# Reading a Nanobody Interface on CRISPR-Associated Cas2

We start with a nanobody posed against Cas2 from Marichromatium, a small CRISPR-associated endoribonuclease. Everything here, structures and binding outcomes alike, is computed by a prediction model rather than measured in a laboratory. Each step applies its edits to the best design so far, which we call the baseline. Try to guess each outcome from the edit's name before reading on.

Target: MARKQLFLLAYDIADDGRRNRVHREATDLGIALQYSVFLIPATVAEIDRFVVLIGGIIDQRADDIRVYPLPSRLEVWRRGRQSLPAGMALEMDGPLGDAVSRLVGNRELD

Starting binder: QVQLVESGGGSVQAGGSLRLSCAASGSTSSIYITGWYRQAPGKQRELVAAINTGGRTNYADFVKGRFTISRDNAKNTVYLQMNSLKPEDTAVYYCKAIERDGYVYGELRFYWGQGTQVTVSS

The two are predicted to dock like this:
Amino acid sequence: MARKQLFLLAYDIADDGRRNRVHREATDLGIALQYSVFLIPATVAEIDRFVVLIGGIIDQRADDIRVYPLPSRLEVWRRGRQSLPAGMALEMDGPLGDAVSRLVGNRELD
Amino acid sequence: QVQLVESGGGSVQAGGSLRLSCAASGSTSSIYITGWYRQAPGKQRELVAAINTGGRTNYADFVKGRFTISRDNAKNTVYLQMNSLKPEDTAVYYCKAIERDGYVYGELRFYWGQGTQVTVSS
Repeated sequence: MARKQLFLLAYDIADDGRRNRVHREATDLGIALQYSVFLIPATVAEIDRFVVLIGGIIDQRADDIRVYPLPSRLEVWRRGRQSLPAGMALEMDGPLGDAVSRLVGNRELD
Repeated sequence: QVQLVESGGGSVQAGGSLRLSCAASGSTSSIYITGWYRQAPGKQRELVAAINTGGRTNYADFVKGRFTISRDNAKNTVYLQMNSLKPEDTAVYYCKAIERDGYVYGELRFYWGQGTQVTVSS
């Protein structure tokens, strides 16, 4: 059985149209931490499929895409009023929120 | 740099077959995924099929088993066997290679071929 891990996706996309399309694909797979920064609970095969899909969208001369695997013992720290940057709202309910929670564990701090 | 050269396009009747080739040259050791994409007039470019260095494949849903992607590592070439072609498969087909920096992902770099025309007549 393929094992899920956490990946950090960050992108800087110059065109609004391309950026919206990449954002939609990212939202299907993960949870936004900031605008254009996502946590993606995925197997390697799933992240590779994502990379292949966005490869049809981006302009390599103008756009920057970065993907990093996160450590298996990731601890998540939250400080302050537990708010996200303006324009970003996280939904931790549902299948994606459940997958992230299982990978992170219950180690949230204020 | 990586250069990609597509070949094998052309005109066929519906139900026919074509085999596309994508030959890679240059600094190819960092390529980890090679794929075929297509763009019909007035439409967005879309994935057709992709294959990684380990042989894992990804297919778009519209392929429905009609196309097969494969690779020949000795020739640095990726193939797309296209069977049971339909008029809606008419498009320019582009090969794209995806390079990653180092052993983990990091920054992703993409290279395109010039494209090859596939025309399927009804």

Binder residues are numbered sequentially along the chain shown, not by an antibody scheme.

The binder sits across a target helix, whose V44 to G56 stretch offers mostly greasy side chains plus D48 and R49, and a neighbouring strand running from D64 to P69. Binder I33 (CDR1) and A50 (CDR2) pack on target V52. The long CDR3 does most of the work: I98 lies against V51, L108 packs on V51 and I65, and F110 covers G55, I58 and Q60. Binder Y105 nestles among F7, I47 and V67 and hydrogen-bonds to D48. G106 and L108 pair backbone to backbone with V67 and I65, while E107 forms a salt bridge with R66.

## Step 1: L108F/F110N

The L108F/F110N variant is a drop; it is predicted to bind the target far worse. In the baseline, binder L108 packs on target V51 and I65, and F110 covers G55, I58 and Q60. The model cannot place either new side chain reliably, so the contacts offer no detailed account. One inference is that polar asparagine is a weak substitute for a greasy ring at 110, but the two edits are not separated.

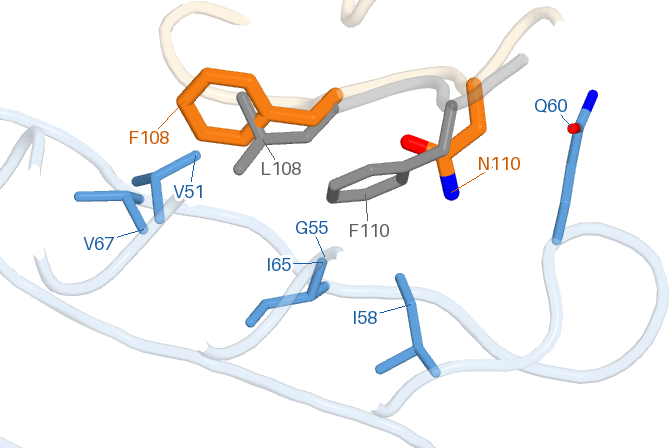
L108F and F110N, with the old side chains in gray, the new ones in orange and target residues, including V51, I58 and I65, in blue. In every panel, a dashed line is a polar contact in that particular model; only those that persist from model to model count as bonds in the text.

## Step 2: Y32F/N58I

With Y32F/N58I, the binder is expected to bind more tightly, and both edits join the baseline. Position 32, in CDR1, touches target D48 and V51 only lightly before and after. Position 58, in CDR2, changes more: N58 merely grazes R49, while I58 packs against it. Isoleucine probably gains by lying along the carbon-rich part of the arginine, although the pair was tried together.

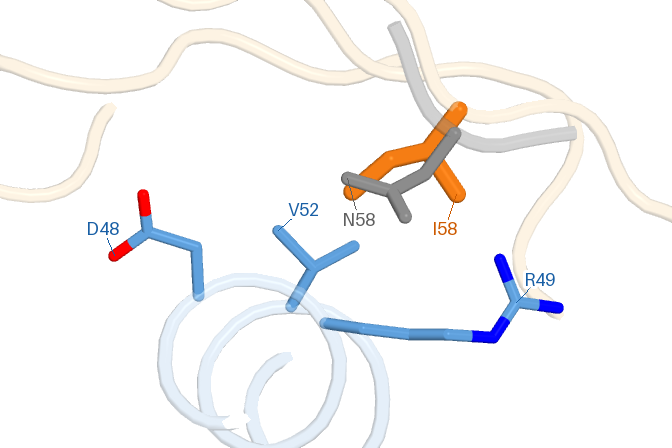
N58I beside target residues D48, R49 and V52.

## Step 3: Y105D/G106A

The predicted affinity of the Y105D/G106A variant, set against the baseline, comes out behind. Both residues are near the tip of CDR3. Y105 fills the space between target F7, I47 and V67 and bonds to D48; D105 holds no steady contact. A106 keeps the backbone pairing with V67 and even packs on V67 and Y68. The likelier cost is therefore at 105, where a small, charged side chain suits greasy neighbours poorly.

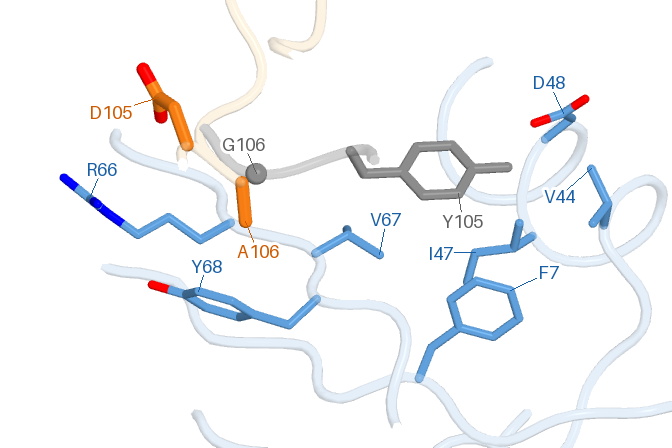
Y105D and G106A near target residues F7, I47, D48, V67 and Y68.

## Step 4: E107R

The E107R variant is thought to leave this binder better able to bind the target, so R107 is carried forward. This CDR3 edit reverses a charge. E107 has a salt bridge with target R66 but sits close to the like-charged D64. R107 turns this around, bridging to D64 with R66 as its like-charged neighbour, and it also packs on R66. One attraction and one repulsion exist either way, so charge alone does not explain the gain; the added packing may help.

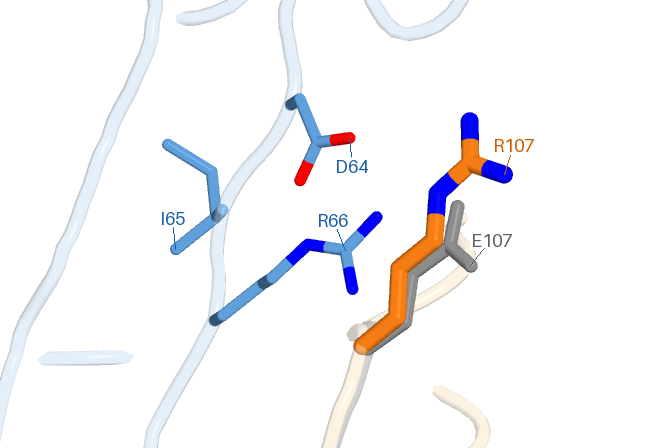
E107R between target residues D64 and R66, with I65 nearby.

## Step 5: G106L/L108R

Now, when it comes to G106L/L108R, predicted binding to the target gets much worse. L106 packs on target R66 but loses the backbone bond to V67. R108 gives up V51, I65 and its own backbone pairing, and only brushes Q60. Elsewhere, binder Y105 leaves F7 and I47, while a new salt bridge from R100 to D48 does not make up the difference. A charged arginine is probably a poor replacement for leucine on this greasy patch, though G106L may share the blame.

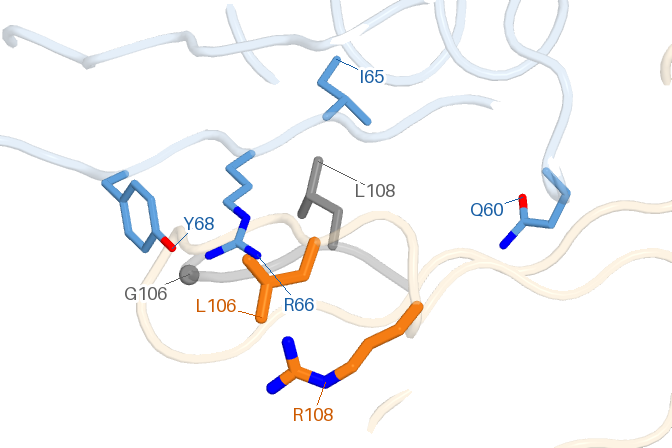
G106L and L108R, the old binder laid onto the new pose, with target residues Q60, I65, R66 and Y68.

## Step 6: I58M/Y105F

The I58M/Y105F variant is a drop, predicted to bind the target worse. M58 looks healthy in CDR2, packing on target D48, R49 and V52. F105 does not: it loses F7, I47, V67 and the bond to D48, keeping only a backbone hydrogen bond to Y68. Phenylalanine lacks tyrosine's hydroxyl and cannot replace that bond to D48, which may be why it fails to hold the site.

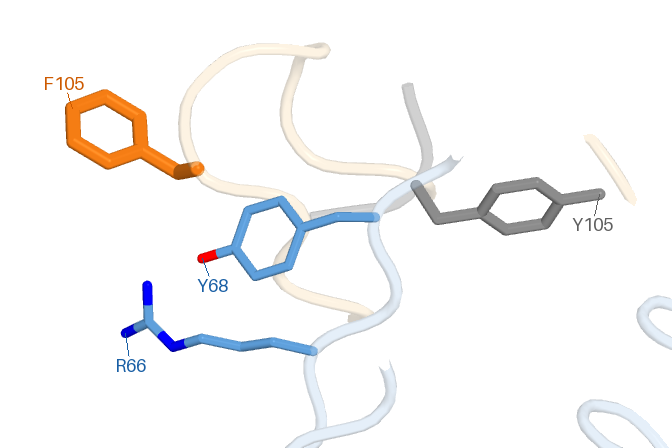
Y105F, the old binder laid onto the new pose, with target residues R66 and Y68.

## Step 7: G106S/F110L

With G106S/F110L, the binder is expected to bind much less tightly. S106 barely meets target R66 and Y68, and the backbone pairing with V67 passes to its neighbour Y105. L110 still packs on G55 and I58, and adds Q60 along with a backbone hydrogen bond to it. Since 110 seems well occupied, the change at 106 is the more suspect, but the contacts do not explain so large a fall.

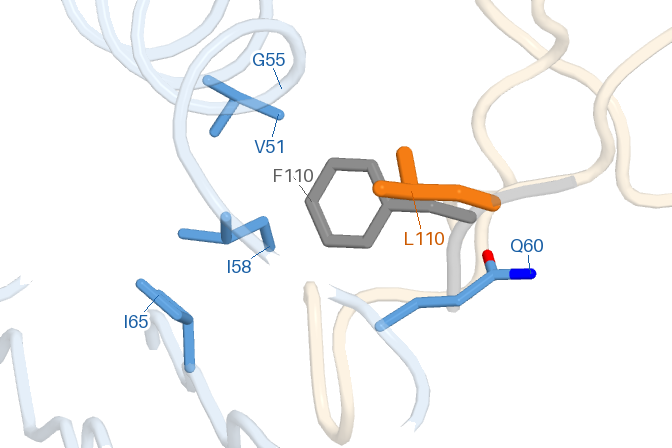
F110L among target residues V51, G55, I58, Q60 and I65.

## Step 8: I98L

The predicted affinity of the I98L variant, set against the baseline, comes out far behind. I98, in CDR3, packs on target V51 and V52; L98 reaches only V51. The disturbance spreads, as K96 leaves G55 and Y105 leaves F7 and I47, while R100 gains a salt bridge with D48. Isoleucine and leucine are equally greasy and equal in size, so the difference is probably one of shape.

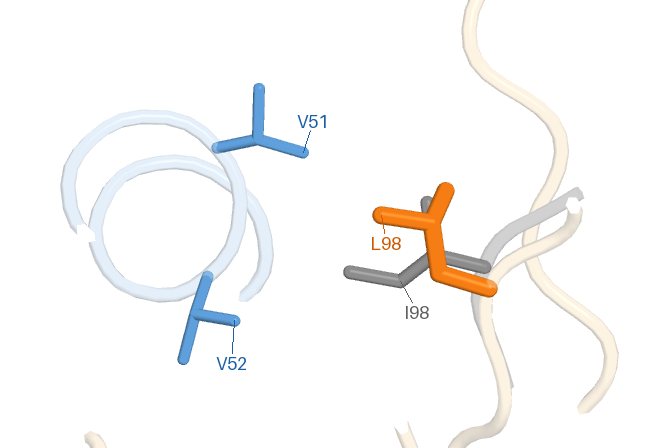
I98L against target residues V51 and V52.

## Step 9: I33A/A50R

The I33A/A50R variant is thought to leave this binder far less able to bind the target. I33 packs on target D48 and V52, and A50 on V52, so the two share one small area. Neither replacement gets a trustworthy placement. Presumably A33 leaves a gap while R50 forces bulk and charge against a valine, but we cannot divide the loss between them.

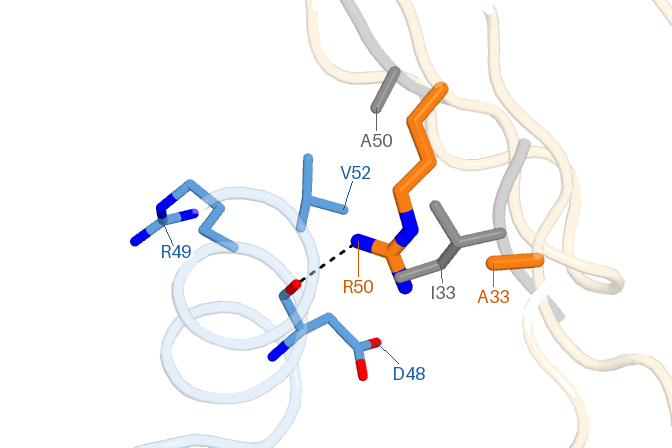
I33A and A50R around target residues D48, R49 and V52.

## Step 10: L108W

Now, when it comes to L108W, predicted binding to the target gets much worse. L108 packs on target V51 and I65 and pairs with I65 through the backbone. The model finds no reliable position for W108. Here the edit stands alone, and the simplest inference is that the large double ring does not fit where leucine does.

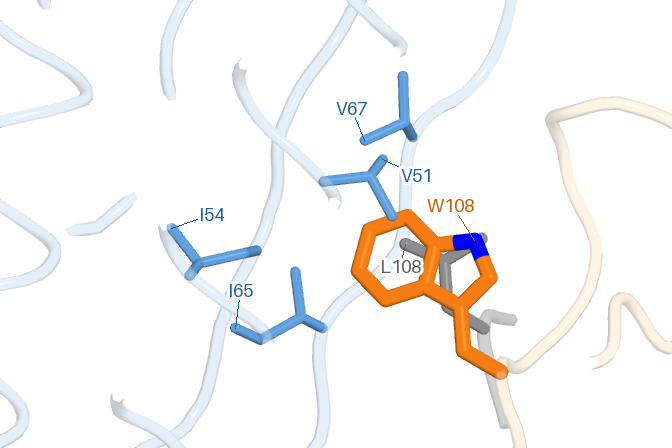
L108W with target residues V51, I54, I65 and V67.

## Step 11: V104N

The V104N variant is a keeper, predicted to bind the target better, and N104 enters the baseline. This is a curious one. V104, in CDR3, packs on target P69, whereas N104 only skims V67, Y68 and P69. The residue's own contacts shrink, so they do not explain the gain. Binder F110 now also packs on I65, which may contribute.

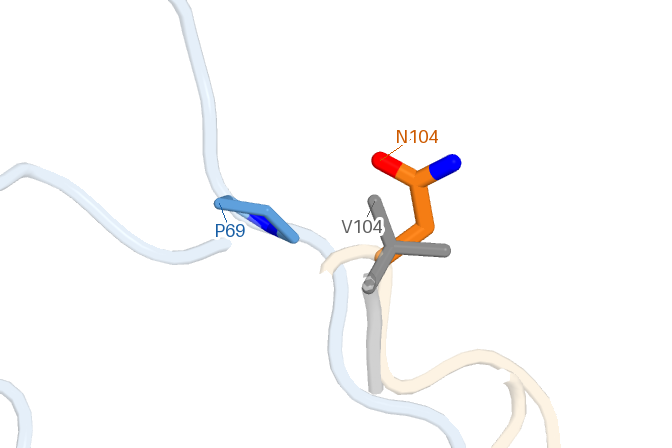
V104N beside target residue P69.

## Step 12: N52H/G106E

With N52H/G106E, the binder is expected to bind much less tightly. H52, in CDR2, goes from no steady contact to a faint one with target D48. E106 loses the backbone bond to V67 and only grazes R66, V67 and Y68. A new salt bridge from binder R56 to D48 does not rescue the design, and F110 slips off I65. Glycine has no side chain, so a long one at 106 probably crowds the strand.

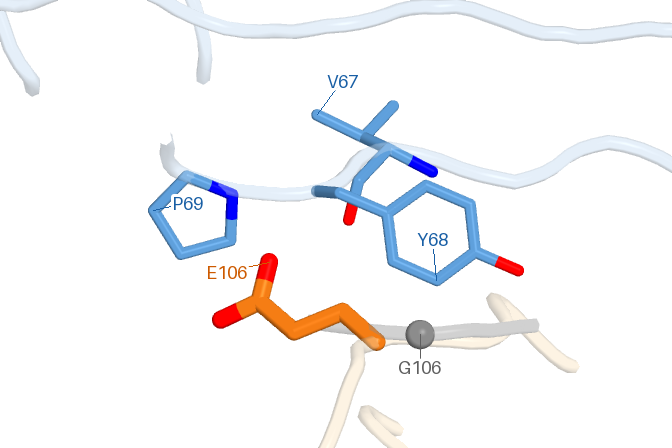
G106E near target residues V67, Y68 and P69.

## Step 13: N104F/Y105F

The predicted affinity of the N104F/Y105F variant, set against the baseline, comes out far behind. F104 makes only light contact with target R66 and Y68. F105 again abandons F7, I47, V67 and D48, this time packing on Y68 with a backbone hydrogen bond to it. Losing tyrosine's hydroxyl is again a plausible cause, with F104 as a possible accomplice.

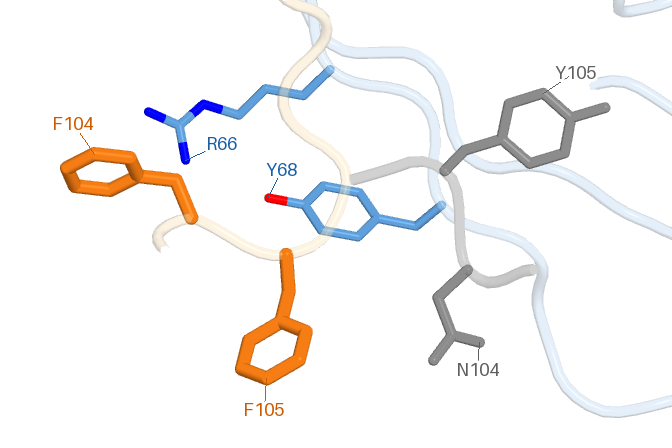
N104F and Y105F, the old binder laid onto the new pose, with target residues R66 and Y68.

## Step 14: G106I

The G106I variant is thought to leave this binder far less able to bind the target. I106 keeps the backbone bond to target V67 and adds packing on Y68, so its local contacts look better than glycine's. Yet R107 no longer packs on D64, and F110 leaves I65. The added bulk probably pushes the neighbouring residues out of place.

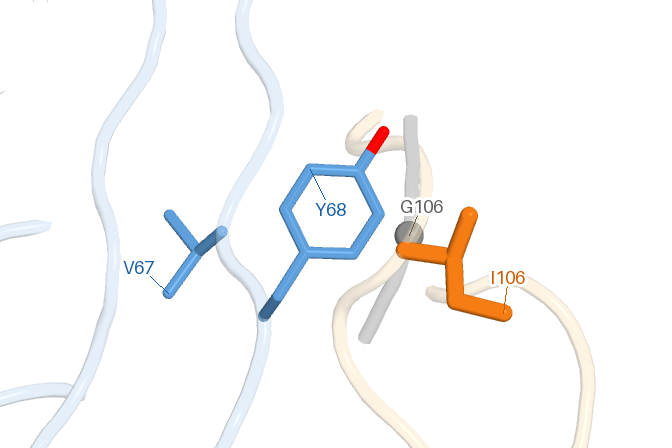
G106I with target residues V67 and Y68.

## Step 15: G106D

Now, when it comes to G106D, predicted binding to the target gets much worse. G106 pairs with target V67 through its backbone, and D106 cannot be placed with any assurance. Aspartate is smaller than isoleucine but charged, and it too is probably unwelcome where glycine leaves the space empty.

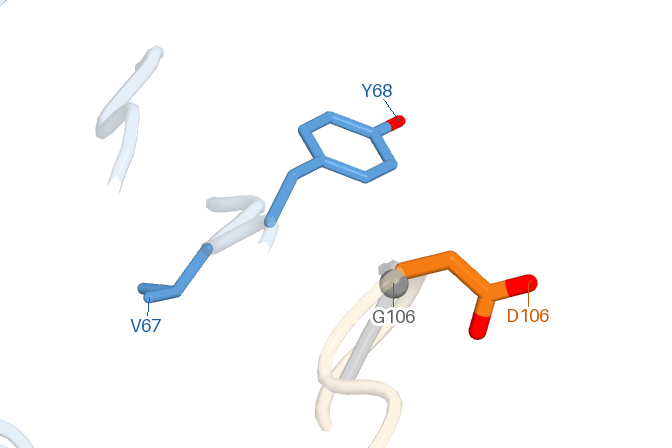
G106D with target residues V67 and Y68.

## Step 16: Y103N/Y105V

The Y103N/Y105V variant is a drop, predicted to bind the target far worse. Y103 only grazes target P69, and N103 loses even that. V105 keeps just a backbone hydrogen bond to Y68, giving up F7, I47, V67 and D48. Valine is greasy, but it is probably too small to fill tyrosine's place.

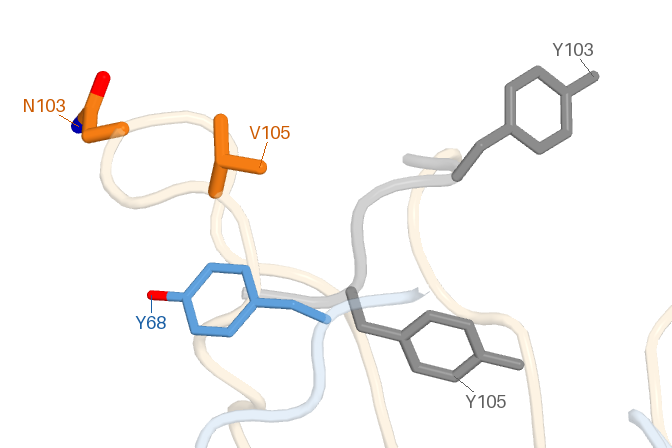
Y103N and Y105V, the old binder laid onto the new pose, with target residue Y68.

## Step 17: Y105W

With Y105W, the binder is expected to bind less tightly. W105 holds on to target F7, I47 and V67 and adds P69, but the hydrogen bond to D48 disappears. Binder Q44 also loses its bond to R21. Because the greasy packing survives, the missing bond to D48 is a likely part of the cost.

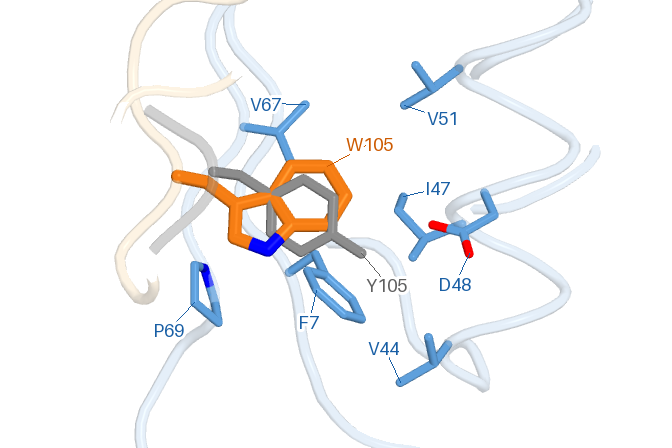
Y105W among target residues F7, I47, D48, V67 and P69.

## Step 18: F32Y/G54S

The predicted affinity of the F32Y/G54S variant, set against the baseline, comes out about even, and the baseline stays as it is. Y32 gains a hydrogen bond to target D48 and packs on it. S54, like G54, has no steady contact. Meanwhile, binder R56 stops packing on A45, which may offset the gain at 32.

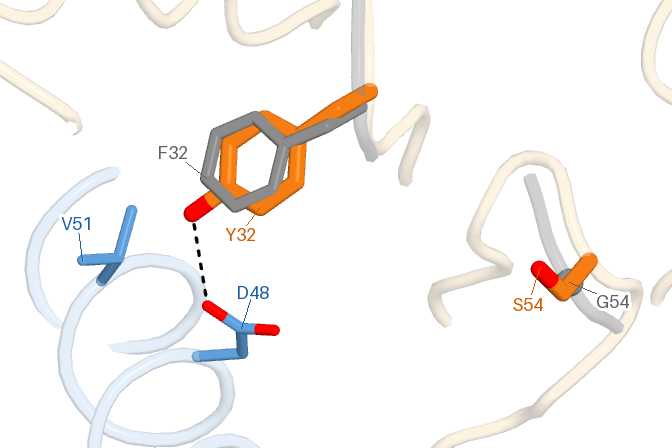
F32Y and G54S near target residues D48 and V51.

## The final design

The best design carries Y32F, N58I, E107R and V104N, and is predicted to bind far better than the start.

Final binder: QVQLVESGGGSVQAGGSLRLSCAASGSTSSIFITGWYRQAPGKQRELVAAINTGGRTIYADFVKGRFTISRDNAKNTVYLQMNSLKPEDTAVYYCKAIERDGYNYGRLRFYWGQGTQVTVSS

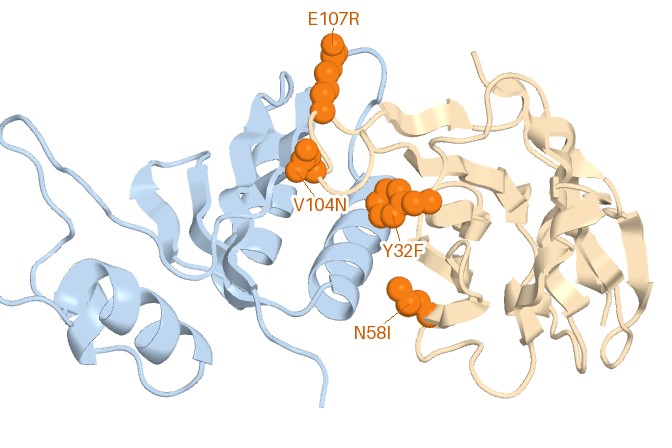
The whole final complex, with the target in pale blue, the binder in pale orange and the side chains that differ from the start as orange spheres.

## What this target wants from a binder

The predictions favor a CDR3 that lies along the D64 to P69 strand and presses greasy side chains onto the helix. Position 105 wants tyrosine, which combines an aromatic ring with a bond to D48: tryptophan, tested alone, keeps the packing but loses the bond, and aspartate, phenylalanine and valine all fare worse in combinations. Position 106 wants glycine. Isoleucine and aspartate fail there on their own, and every other replacement sits in a losing pair.

Leucine at 108 and isoleucine at 98 suit the valine-rich helix, and even close relatives are risky, as I98L shows. Keep an aromatic ring at 110, and small alanine at 50 beside I33, though those lessons rest on paired edits. At the rim, the predictions favor arginine at 107 near D64 and asparagine at 104, while a greasy side chain at 58 against R49 looks helpful but was never isolated. Above all, avoid bulk at 106 and charge in the greasy centre, and do not judge an edit by its new contacts alone: several losing variants gained some.